Target, a DUF2188 domain-containing protein from Halieaceae: MTDVYVVRNQLGHYWGKGKAWADGSDPRSVARFRHEDEAVNTLFELSSRDIELRGEVLAVTLSERGEPQVTPSDHPLPQEPEEDDEDAAAASGEDALSS
Starting design, an antibody Fv with one heavy-chain and one light-chain variable domain: VH: DVQLQESGPSLVKPSQTLSLTCSVTGDSVSSSSWSWIRKFPGNRLEYMGYVGFFGRTDYNPSLKSRISITRDTSKNQYYLDLNSVTTEDTATYYCANLLDFYWGQGTLVTVSA VL: DIVLTQSPATLSVTPGNSVSLSCRASQSVGNILHWYQQKSHESPRLLIKYATRRESGIPSRFSGSGSGTDFTLSINSVETEDFGMYFCQQENTRPDTFGGGTKLEIK

Here is the predicted structure of the unmutated complex.
């Protein structure tokens, strides 16, 4: 049975709660959508910012702890620099397109 | 550790706009969907709507001509505006995250002349 | 809108006895149905999510069953702290809706 929806890109990374891609190793960091159309709309917004994105919406079940059961990606995430505070300030603005 | 706290007036006159604030701590309003629910006298609960990623909203059709849910990510707050209220809008209003099942304590708003 | 009909409206029980609370949906909601307890002057407390999954910290005497249109919350050996209102909620079909509630009271 489908419990929630998630968004995955061509590298097997999942759209994360921090408005960044996550590799799925910590399922709590993966953004969840109650309805499929919410996830589809999110994928559409992400695709409008990144023409290289080839994403999909996945229906997943939640574990007993309420975590989405996703497959971690073999592709590593880019290592983020210690200056994430600047990205956090931009992220707090409008959730606007910032690609 | 996530906490939601409603604030706003407890008394509103008919025909005015009911405006409430939900302050969120322990999580970012930009990281999820955030809802308003109300409980009428007599224990009937009504889902009102949410604001989510990219500021997208979903409203209960019963309210869609009167409701607005917005957010301010810099203050980590989201808001309810309900226009043209009547005494039938008297209720306890809750902010909530229905994906992770966090609820505020609720605030009673009375609509009375 | 999906109508959730809870029955009975009021259930009187002697502590130590077991009870079952019903929630029936007007059309299928799959397993996207949740159960809450609400005591006077408190916010709703999640008991069971996704029809059958007990929330962390909820005593094992609470359990949920059903899918589709017919759902049950069971409380084995009711304790005095269990008295209050119980609501079901569906999120399968917009808009989200709640049942009318069952009041559990001491006999």
């Amino acid at each position: 049975m489908t419990d929630v929806y998630v968004v995955r890109n061509q590298l097997g990374h999942y759209w994360g709660k921090g408005k960044a891609w996550a590799d799925g190793s910590d399922p709590r960091s993966v953004a969840r959508f109650r309805h499929e159309d919410e996830a589809v709309n999110t994928l559409f917004e992400l695709s409008s910012r990144d023409i290289e994105l080839r994403g999909e919406v996945l229906a997943v079940t939640l574990s007993e702890r309420g975590e989405p059961q996703v497959t971690p990606s073999d592709h590593p995430l880019p290592q983020e620099p210690e200056e994430d505070d600047e990205d956090a300030a931009a992220a707090s603005g409008e959730d606007a397109l910032s690609s | 550790d996530v906490q939601l706290q409603e604030s706003g007036p407890s008394l509103v006159k008919p025909s005015q706009t009911l405006s409430l604030t939900c302050s969120v701590t322990g999580d970012s309003v930009s990281s999820s969907s955030w809802s308003w629910i109300r409980k009428f006298p007599g224990n009937r609960l009504e889902y009102m709507g949410y604001v989510g990623f990219f500021g997208r909203t979903d409203y209960n059709p019963s309210l869609k001509s009167r409701i607005s849910i917005t957010r301010d990510t810099s203050k980590n707050q989201y808001y309810l505006d309900l226009n043209s209220v009547t005494t039938e809008d008297t209720a306890t209003y809750y902010c909530a995250n229905l994906l992770d099942f966090y609820w505020g304590q609720g605030t009673l708003v009375t609509v009375s002349a | 809108d999906i109508v959730l009909t809870q029955s009975p409206a009021t259930l009187s029980v002697t502590p130590g006895n077991s009870v079952s609370l019903s929630c029936r949906a007007s059309q299928s909601v799959g397993n996207i149905l949740h159960w809450y307890q609400q005591k006077s002057h408190e916010s709703p407390r999640l008991l069971i999510k996704y029809a059958t999954r007990r929330e962390s910290g909820i005593p094992s005497r609470f359990s949920g069953s059903g899918s589709g249109t017919d759902f049950t919350l069971s409380i084995n050996s009711v304790e005095t702290e269990d008295f209050g209102m119980y609501f079901c909620q569906q999120e399968n079909t917009r808009p989200d809706t709640f049942g009318g509630g069952t009041k559990l009271e001491i006999k």

Residues are numbered sequentially along each chain. The complexes described here were computed, not measured, and every reported effect rests on how a structure prediction model scored the modelled interface.

The site on the target combined a helix, a strand and nearby loops. The helix offered acidic Asp37, Glu38 and Glu45 beside Asn41, Thr42, Leu46 and Arg49. The strand contributed Trp15 and Lys17, and a loop carried Arg32, Phe33, Arg34 and His35. In the starting model, heavy-chain Phe53 and Phe54 covered greasy and mixed surfaces, heavy-chain Asp100 paired with target Arg32, and light-chain Arg53 and Arg94 paired with target acids. Each step below was compared with the baseline, the best design up to that point.

The first step combined three heavy-chain substitutions: serine 30 to isoleucine, phenylalanine 53 to leucine and leucine 99 to tryptophan. Ser30 had only grazed target Lys19, Phe53 had rested against Ala31 and Phe33, and Leu99 had sat against Arg34. The trio was predicted to be strongly deleterious, and the baseline stayed as it was. The model did not settle on a reliable arrangement, so there were no new contacts to interpret and no way to apportion the loss.

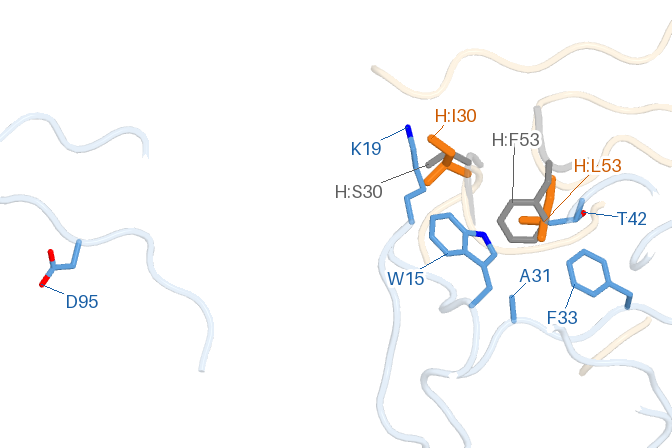
Heavy-chain phenylalanine 53 to leucine and serine 30 to isoleucine, with the old side chains in gray, the new ones in orange and target residues including Trp15, Lys19, Ala31 and Phe33 in blue. Each close-up shows one of several predicted models, with close polar atoms joined by dashes; the text goes by what most predictions agree on, which may be fewer bonds.

The second step paired heavy-chain leucine 99 to valine with light-chain asparagine 31 to alanine and tyrosine 50 to asparagine. Leu99 had touched target Arg34, light-chain Asn31 had touched Met1, and light-chain Tyr50 had lain against Asp3 and Leu62. By the model, this version was far less likely to bind, and it was set aside. Val99 reached Arg32 and Arg34, but Ala31 lost its contact and Asn50 kept only a hydrogen bond to Asp3. The binder also shifted on the target. The smaller light-chain side chains may have left that edge poorly filled, though the three effects could not be separated.

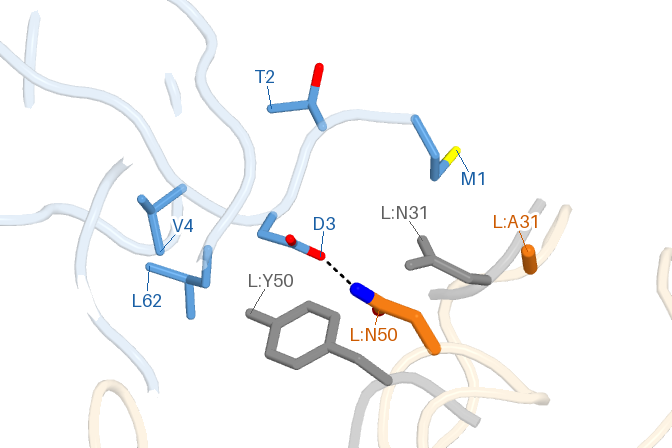
Light-chain tyrosine 50 to asparagine and asparagine 31 to alanine, near target Met1, Asp3 and Leu62.

Next came a single substitution, heavy-chain serine 31 to aspartate. The serine had rested against target Lys17. The change was computed to be favorable, and it became the new baseline. Asp31 kept the Lys17 contact and added a hydrogen bond to the backbone of Gly18. An acidic group beside a lysine is a plausible reason for the gain.

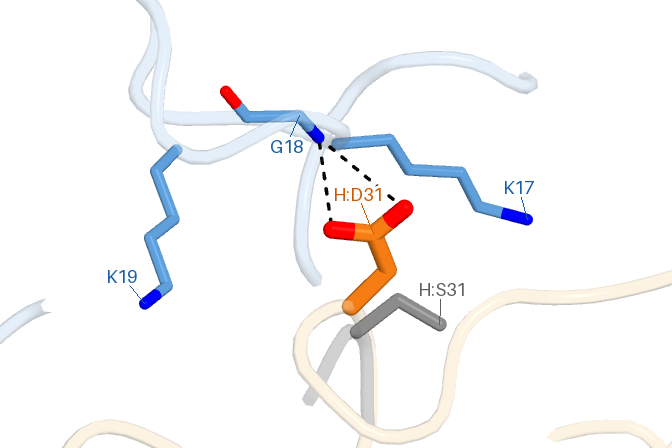
Heavy-chain serine 31 to aspartate, near target Lys17, Gly18 and Lys19.

The following step changed light-chain arginine 94 to isoleucine. Arg94 had touched target His35 and formed salt bridges with Asp37 and Glu38. Predicted affinity fell, and the arginine was kept. Ile94 still met His35 but could not pair with either acid, which probably outweighed a few new contacts made by the heavy chain.

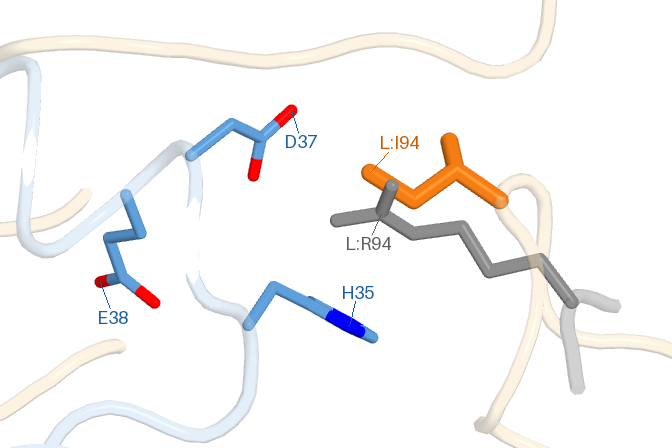
Light-chain arginine 94 to isoleucine, near target His35, Asp37 and Glu38.

Three substitutions were then made together: heavy-chain arginine 56 to leucine, light-chain arginine 94 to lysine and light-chain aspartate 96 to serine. Arg56 had touched target Asn41 and paired with Glu45, Arg94 had its contacts with His35, Asp37 and Glu38, and Asp96 had no steady contact. The combination outperformed the baseline in silico and replaced it. Leu56 lay against Asn41 and Glu45, while Lys94 kept His35 and the salt bridge with Asp37. The gain came despite fewer charged pairs, and the contacts do not show which substitution produced it.

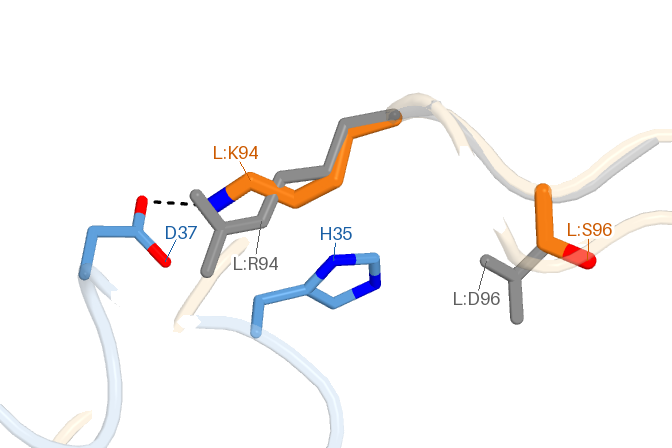
Light-chain arginine 94 to lysine and aspartate 96 to serine, with the old binder laid onto the new pose, near target His35 and Asp37.

Another step joined heavy-chain tyrosine 50 to lysine with light-chain threonine 52 to serine. Tyr50 had rested against target Glu38, and Thr52 had made no steady contact. Together they were predicted to be beneficial, and both were carried forward. Lys50 formed a salt bridge with Glu38, Ser52 remained without a steady contact, and light-chain Lys94 now also lay against Glu38. Placing a positive charge beside an acid likely helped, although the pair was never split.

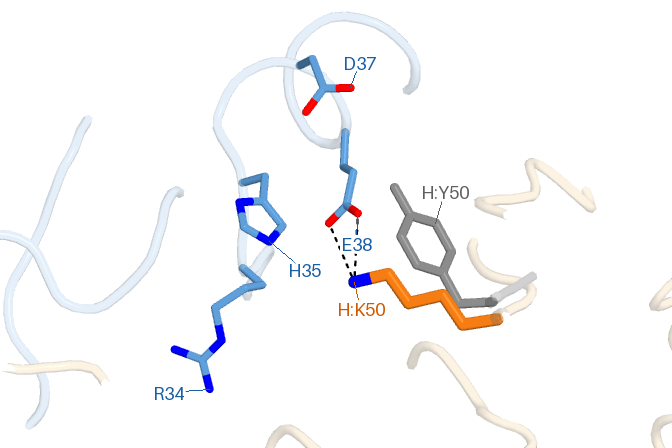
Heavy-chain tyrosine 50 to lysine, near target Arg34, His35, Asp37 and Glu38.

The next step returned heavy-chain lysine 50 to tyrosine, and added heavy-chain phenylalanine 54 to tyrosine and light-chain arginine 53 to leucine. Lys50 had held its salt bridge with target Glu38, Phe54 had covered Thr42, Glu45, Leu46 and Arg49, and Arg53 had bridged Asp3 and hydrogen-bonded to the backbone of Leu62. The trio underperformed badly in silico, leaving the baseline unchanged. Tyr50 regained a hydrogen bond to Glu38, Tyr54 touched the same four residues as before, and Leu53 moved to Glu64. Two salt bridges had gone, a likely contributor to the drop, but no single substitution could be blamed.

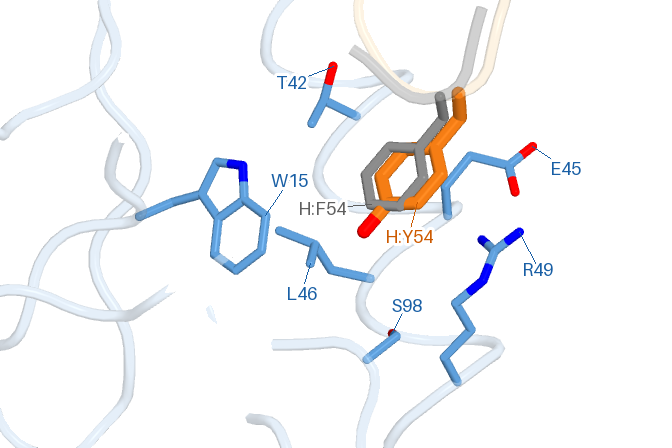
Heavy-chain phenylalanine 54 to tyrosine, near target Thr42, Glu45, Leu46 and Arg49.

Two heavy-chain aspartates were then lengthened, aspartate 31 to glutamate and aspartate 100 to glutamate. Asp31 had touched target Lys17 and hydrogen-bonded to the backbone of Gly18, and Asp100 had paired with Arg32. The double substitution was computed to be unfavorable and was dropped. Glu31 still touched Lys17 and Gly18 but lost the hydrogen bond, while Glu100 paired with both Lys17 and Arg32. The extra length may have suited position 31 poorly, though the two changes were not told apart.

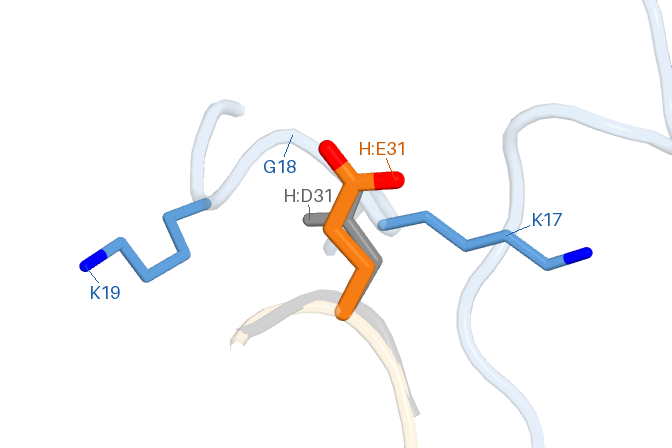
Heavy-chain aspartate 31 to glutamate, near target Lys17, Gly18 and Lys19.

A single step changed heavy-chain phenylalanine 53 to lysine. The phenylalanine had rested against target Trp15, Ala31 and Phe33. The lysine version was less likely to bind, by the model, so Phe53 stayed. Lys53 gained a salt bridge with Glu86 and hydrogen bonds to the backbone of Gly16, Lys17 and Gly18, so a count of contacts would not explain the result. Losing an aromatic ring beside Trp15 and Phe33 is one possible cause.

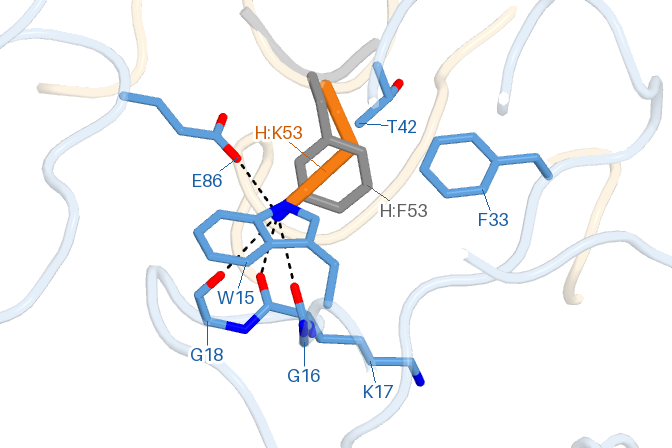
Heavy-chain phenylalanine 53 to lysine, near target Trp15, Gly16, Phe33 and Glu86.

Heavy-chain aspartate 31 was then changed to leucine. It had been touching target Lys17 and hydrogen-bonding to the backbone of Gly18. Predicted affinity fell again, and the aspartate was retained. Leu31 touched both residues but offered neither the charge nor the hydrogen bond, which probably accounts for the loss.

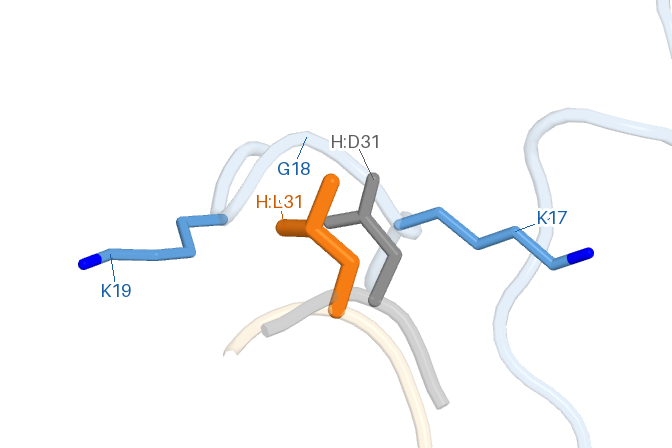
Heavy-chain aspartate 31 to leucine, near target Lys17, Gly18 and Lys19.

The step after that combined heavy-chain phenylalanine 54 to arginine with light-chain lysine 49 to arginine. Phe54 had covered target Thr42, Glu45, Leu46 and Arg49, whereas Lys49 had only grazed Glu64. The pair was predicted to be strongly deleterious and was rejected. Arg54 formed salt bridges with Glu45, Asp84 and Glu86 but sat close to the like-charged Arg49, and light-chain Arg49 merely grazed Gly66. The lost aromatic surface and the nearby positive charge may both have counted against Arg54.

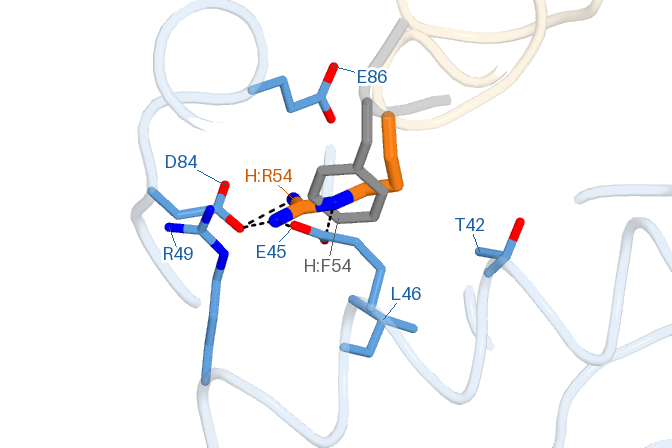
Heavy-chain phenylalanine 54 to arginine, with the old binder laid onto the new pose, near target Glu45, Arg49, Asp84 and Glu86.

Three more substitutions were tested together: heavy-chain leucine 99 to valine, light-chain tyrosine 50 to aspartate and light-chain arginine 53 to leucine. Leu99 had touched target Arg32 and Arg34. Tyr50 had covered Asp3, Arg34 and Leu62 and hydrogen-bonded to Arg34, and Arg53 had bridged Asp3 and bonded to the backbone of Leu62. In silico, the trio fell far short of the baseline, which stood. Val99 kept only Arg32, Asp50 grazed Thr2 and Arg34, Leu53 found no steady contact, and the binder shifted. Loss of the light-chain anchoring near Asp3 is a reasonable explanation, without isolating a culprit.

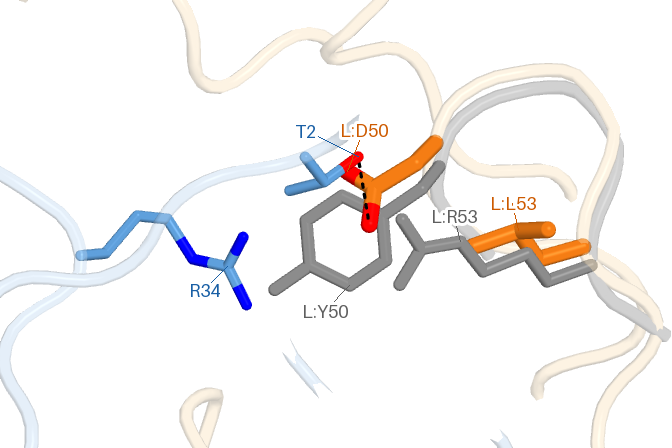
Light-chain tyrosine 50 to aspartate and arginine 53 to leucine, with the old binder laid onto the new pose, near target Thr2 and Arg34.

Heavy-chain lysine 50 to isoleucine was next joined by light-chain asparagine 31 to phenylalanine and tyrosine 50 to arginine. Lys50 had paired with target Glu38, Asn31 had touched Met1, and Tyr50 had its contacts with Asp3, Arg34 and Leu62. The result was computed to be highly unfavorable, and none of the three was kept. Ile50 only brushed Glu38, Phe31 still touched Met1, and Arg50 paired with Asp3 while light-chain Arg53 lost its own bridge there. The binder shifted as well. Losing the charge at position 50 may have contributed.

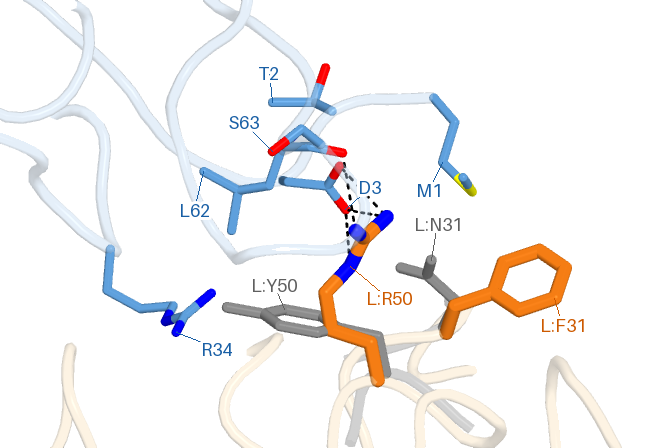
Light-chain tyrosine 50 to arginine and asparagine 31 to phenylalanine, near target Met1, Asp3, Arg34 and Leu62.

Heavy-chain phenylalanine 53 was revisited as arginine, alongside light-chain asparagine 92 to methionine. Phe53 had rested against target Trp15, Ala31 and Phe33, and Asn92 had only grazed His35. This pair was predicted to be strongly deleterious, so the baseline held. Arg53 touched Trp15 and Phe33 and hydrogen-bonded to the backbone of Gly16, while Met92 still only grazed His35. Loss of the aromatic ring again offers a plausible reason.

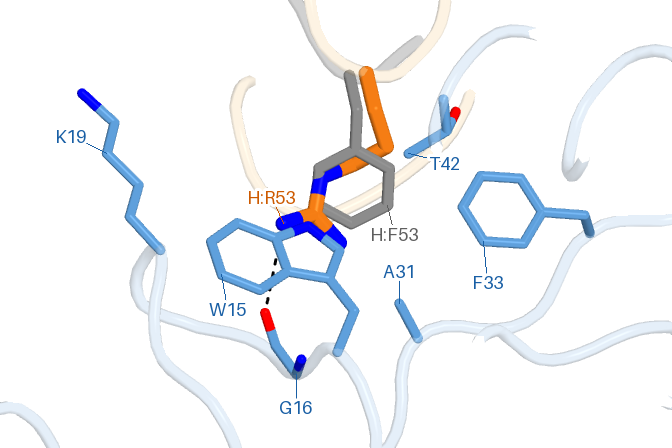
Heavy-chain phenylalanine 53 to arginine, near target Trp15, Gly16, Ala31 and Phe33.

One step changed heavy-chain aspartate 100 to glutamine, removing the partner of target Arg32. The substitution was computed to be unfavorable, and Asp100 stayed. Gln100 made only slight contact with Arg32, as might be expected once the negative charge was gone.

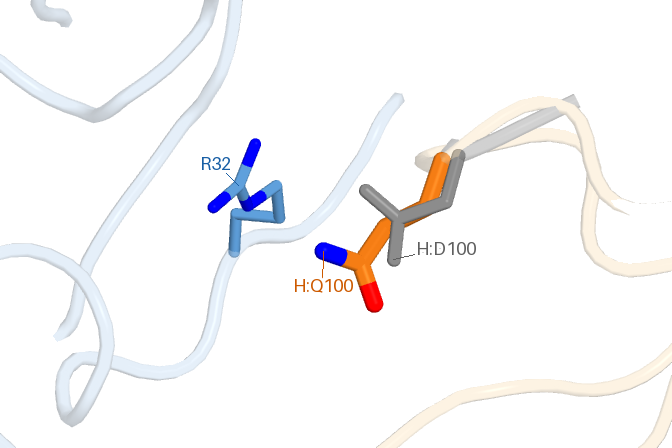
Heavy-chain aspartate 100 to glutamine, near target Arg32.

Finally, heavy-chain phenylalanine 54, which had covered target Thr42, Glu45, Leu46 and Arg49, was changed to isoleucine. Predicted affinity fell sharply, and the phenylalanine was kept. Ile54 reached only Thr42 and Glu45, probably because it is smaller and lacks the ring.

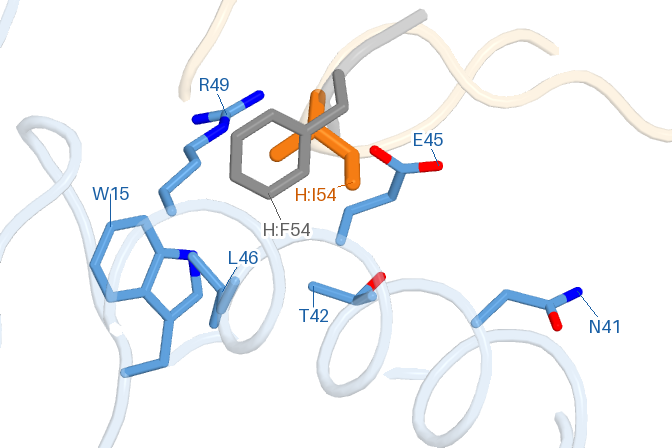
Heavy-chain phenylalanine 54 to isoleucine, near target Thr42, Glu45, Leu46 and Arg49.

The overall best was therefore the baseline set by the lysine 50 and serine 52 step, predicted to be far better than the start. It carried Asp31, Lys50 and Leu56 in the heavy chain, and Ser52, Lys94 and Ser96 in the light chain.

Final design: VH: DVQLQESGPSLVKPSQTLSLTCSVTGDSVSDSSWSWIRKFPGNRLEYMGKVGFFGLTDYNPSLKSRISITRDTSKNQYYLDLNSVTTEDTATYYCANLLDFYWGQGTLVTVSA VL: DIVLTQSPATLSVTPGNSVSLSCRASQSVGNILHWYQQKSHESPRLLIKYASRRESGIPSRFSGSGSGTDFTLSINSVETEDFGMYFCQQENTKPSTFGGGTKLEIK

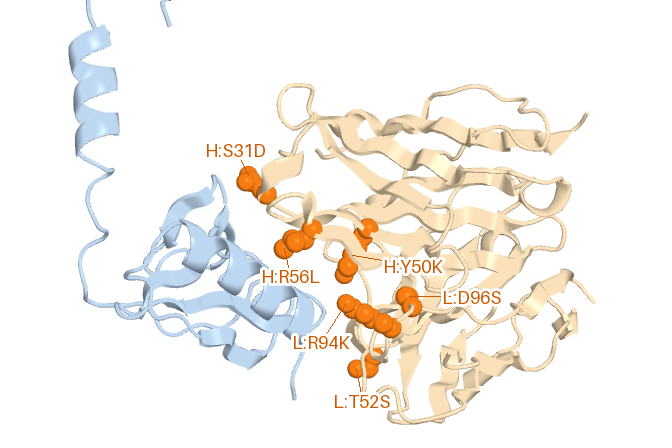
The whole final complex, with the target in pale blue, the binder in pale orange and the side chains that differ from the start as orange spheres.

Taken together, the predictions favored a binder that matched this site's charges and covered its greasy patches with aromatic rings. On the heavy chain, position 31 favored a short acid beside target Lys17 and Gly18: aspartate beat serine and leucine directly, while glutamate was tested only with a second change. Position 100 also favored aspartate, facing Arg32, and the neutral glutamine was worse. Position 50 appeared to suit lysine opposite Glu38, though every test there included other substitutions.

Phenylalanine was favored at heavy-chain positions 53 and 54. Lysine at 53 and isoleucine at 54 each lost ground alone, so new polar contacts or a smaller greasy side chain did not make up for the ring. Leucine at 56 arrived in a favorable trio, and leucine at 99 was never improved upon, but neither was isolated.

On the light chain, position 94 favored a positive charge near Asp37 and Glu38. Isoleucine was worse there, while lysine was accepted only in company. Tyr50 and Arg53, around Asp3 and Leu62, looked worth keeping, since every combination that replaced either one fell far behind, though none tested them alone. The things to avoid were uncharged side chains opposite the target's charged residues, positive charge placed near Arg49, and trading the two phenylalanines for extra salt bridges.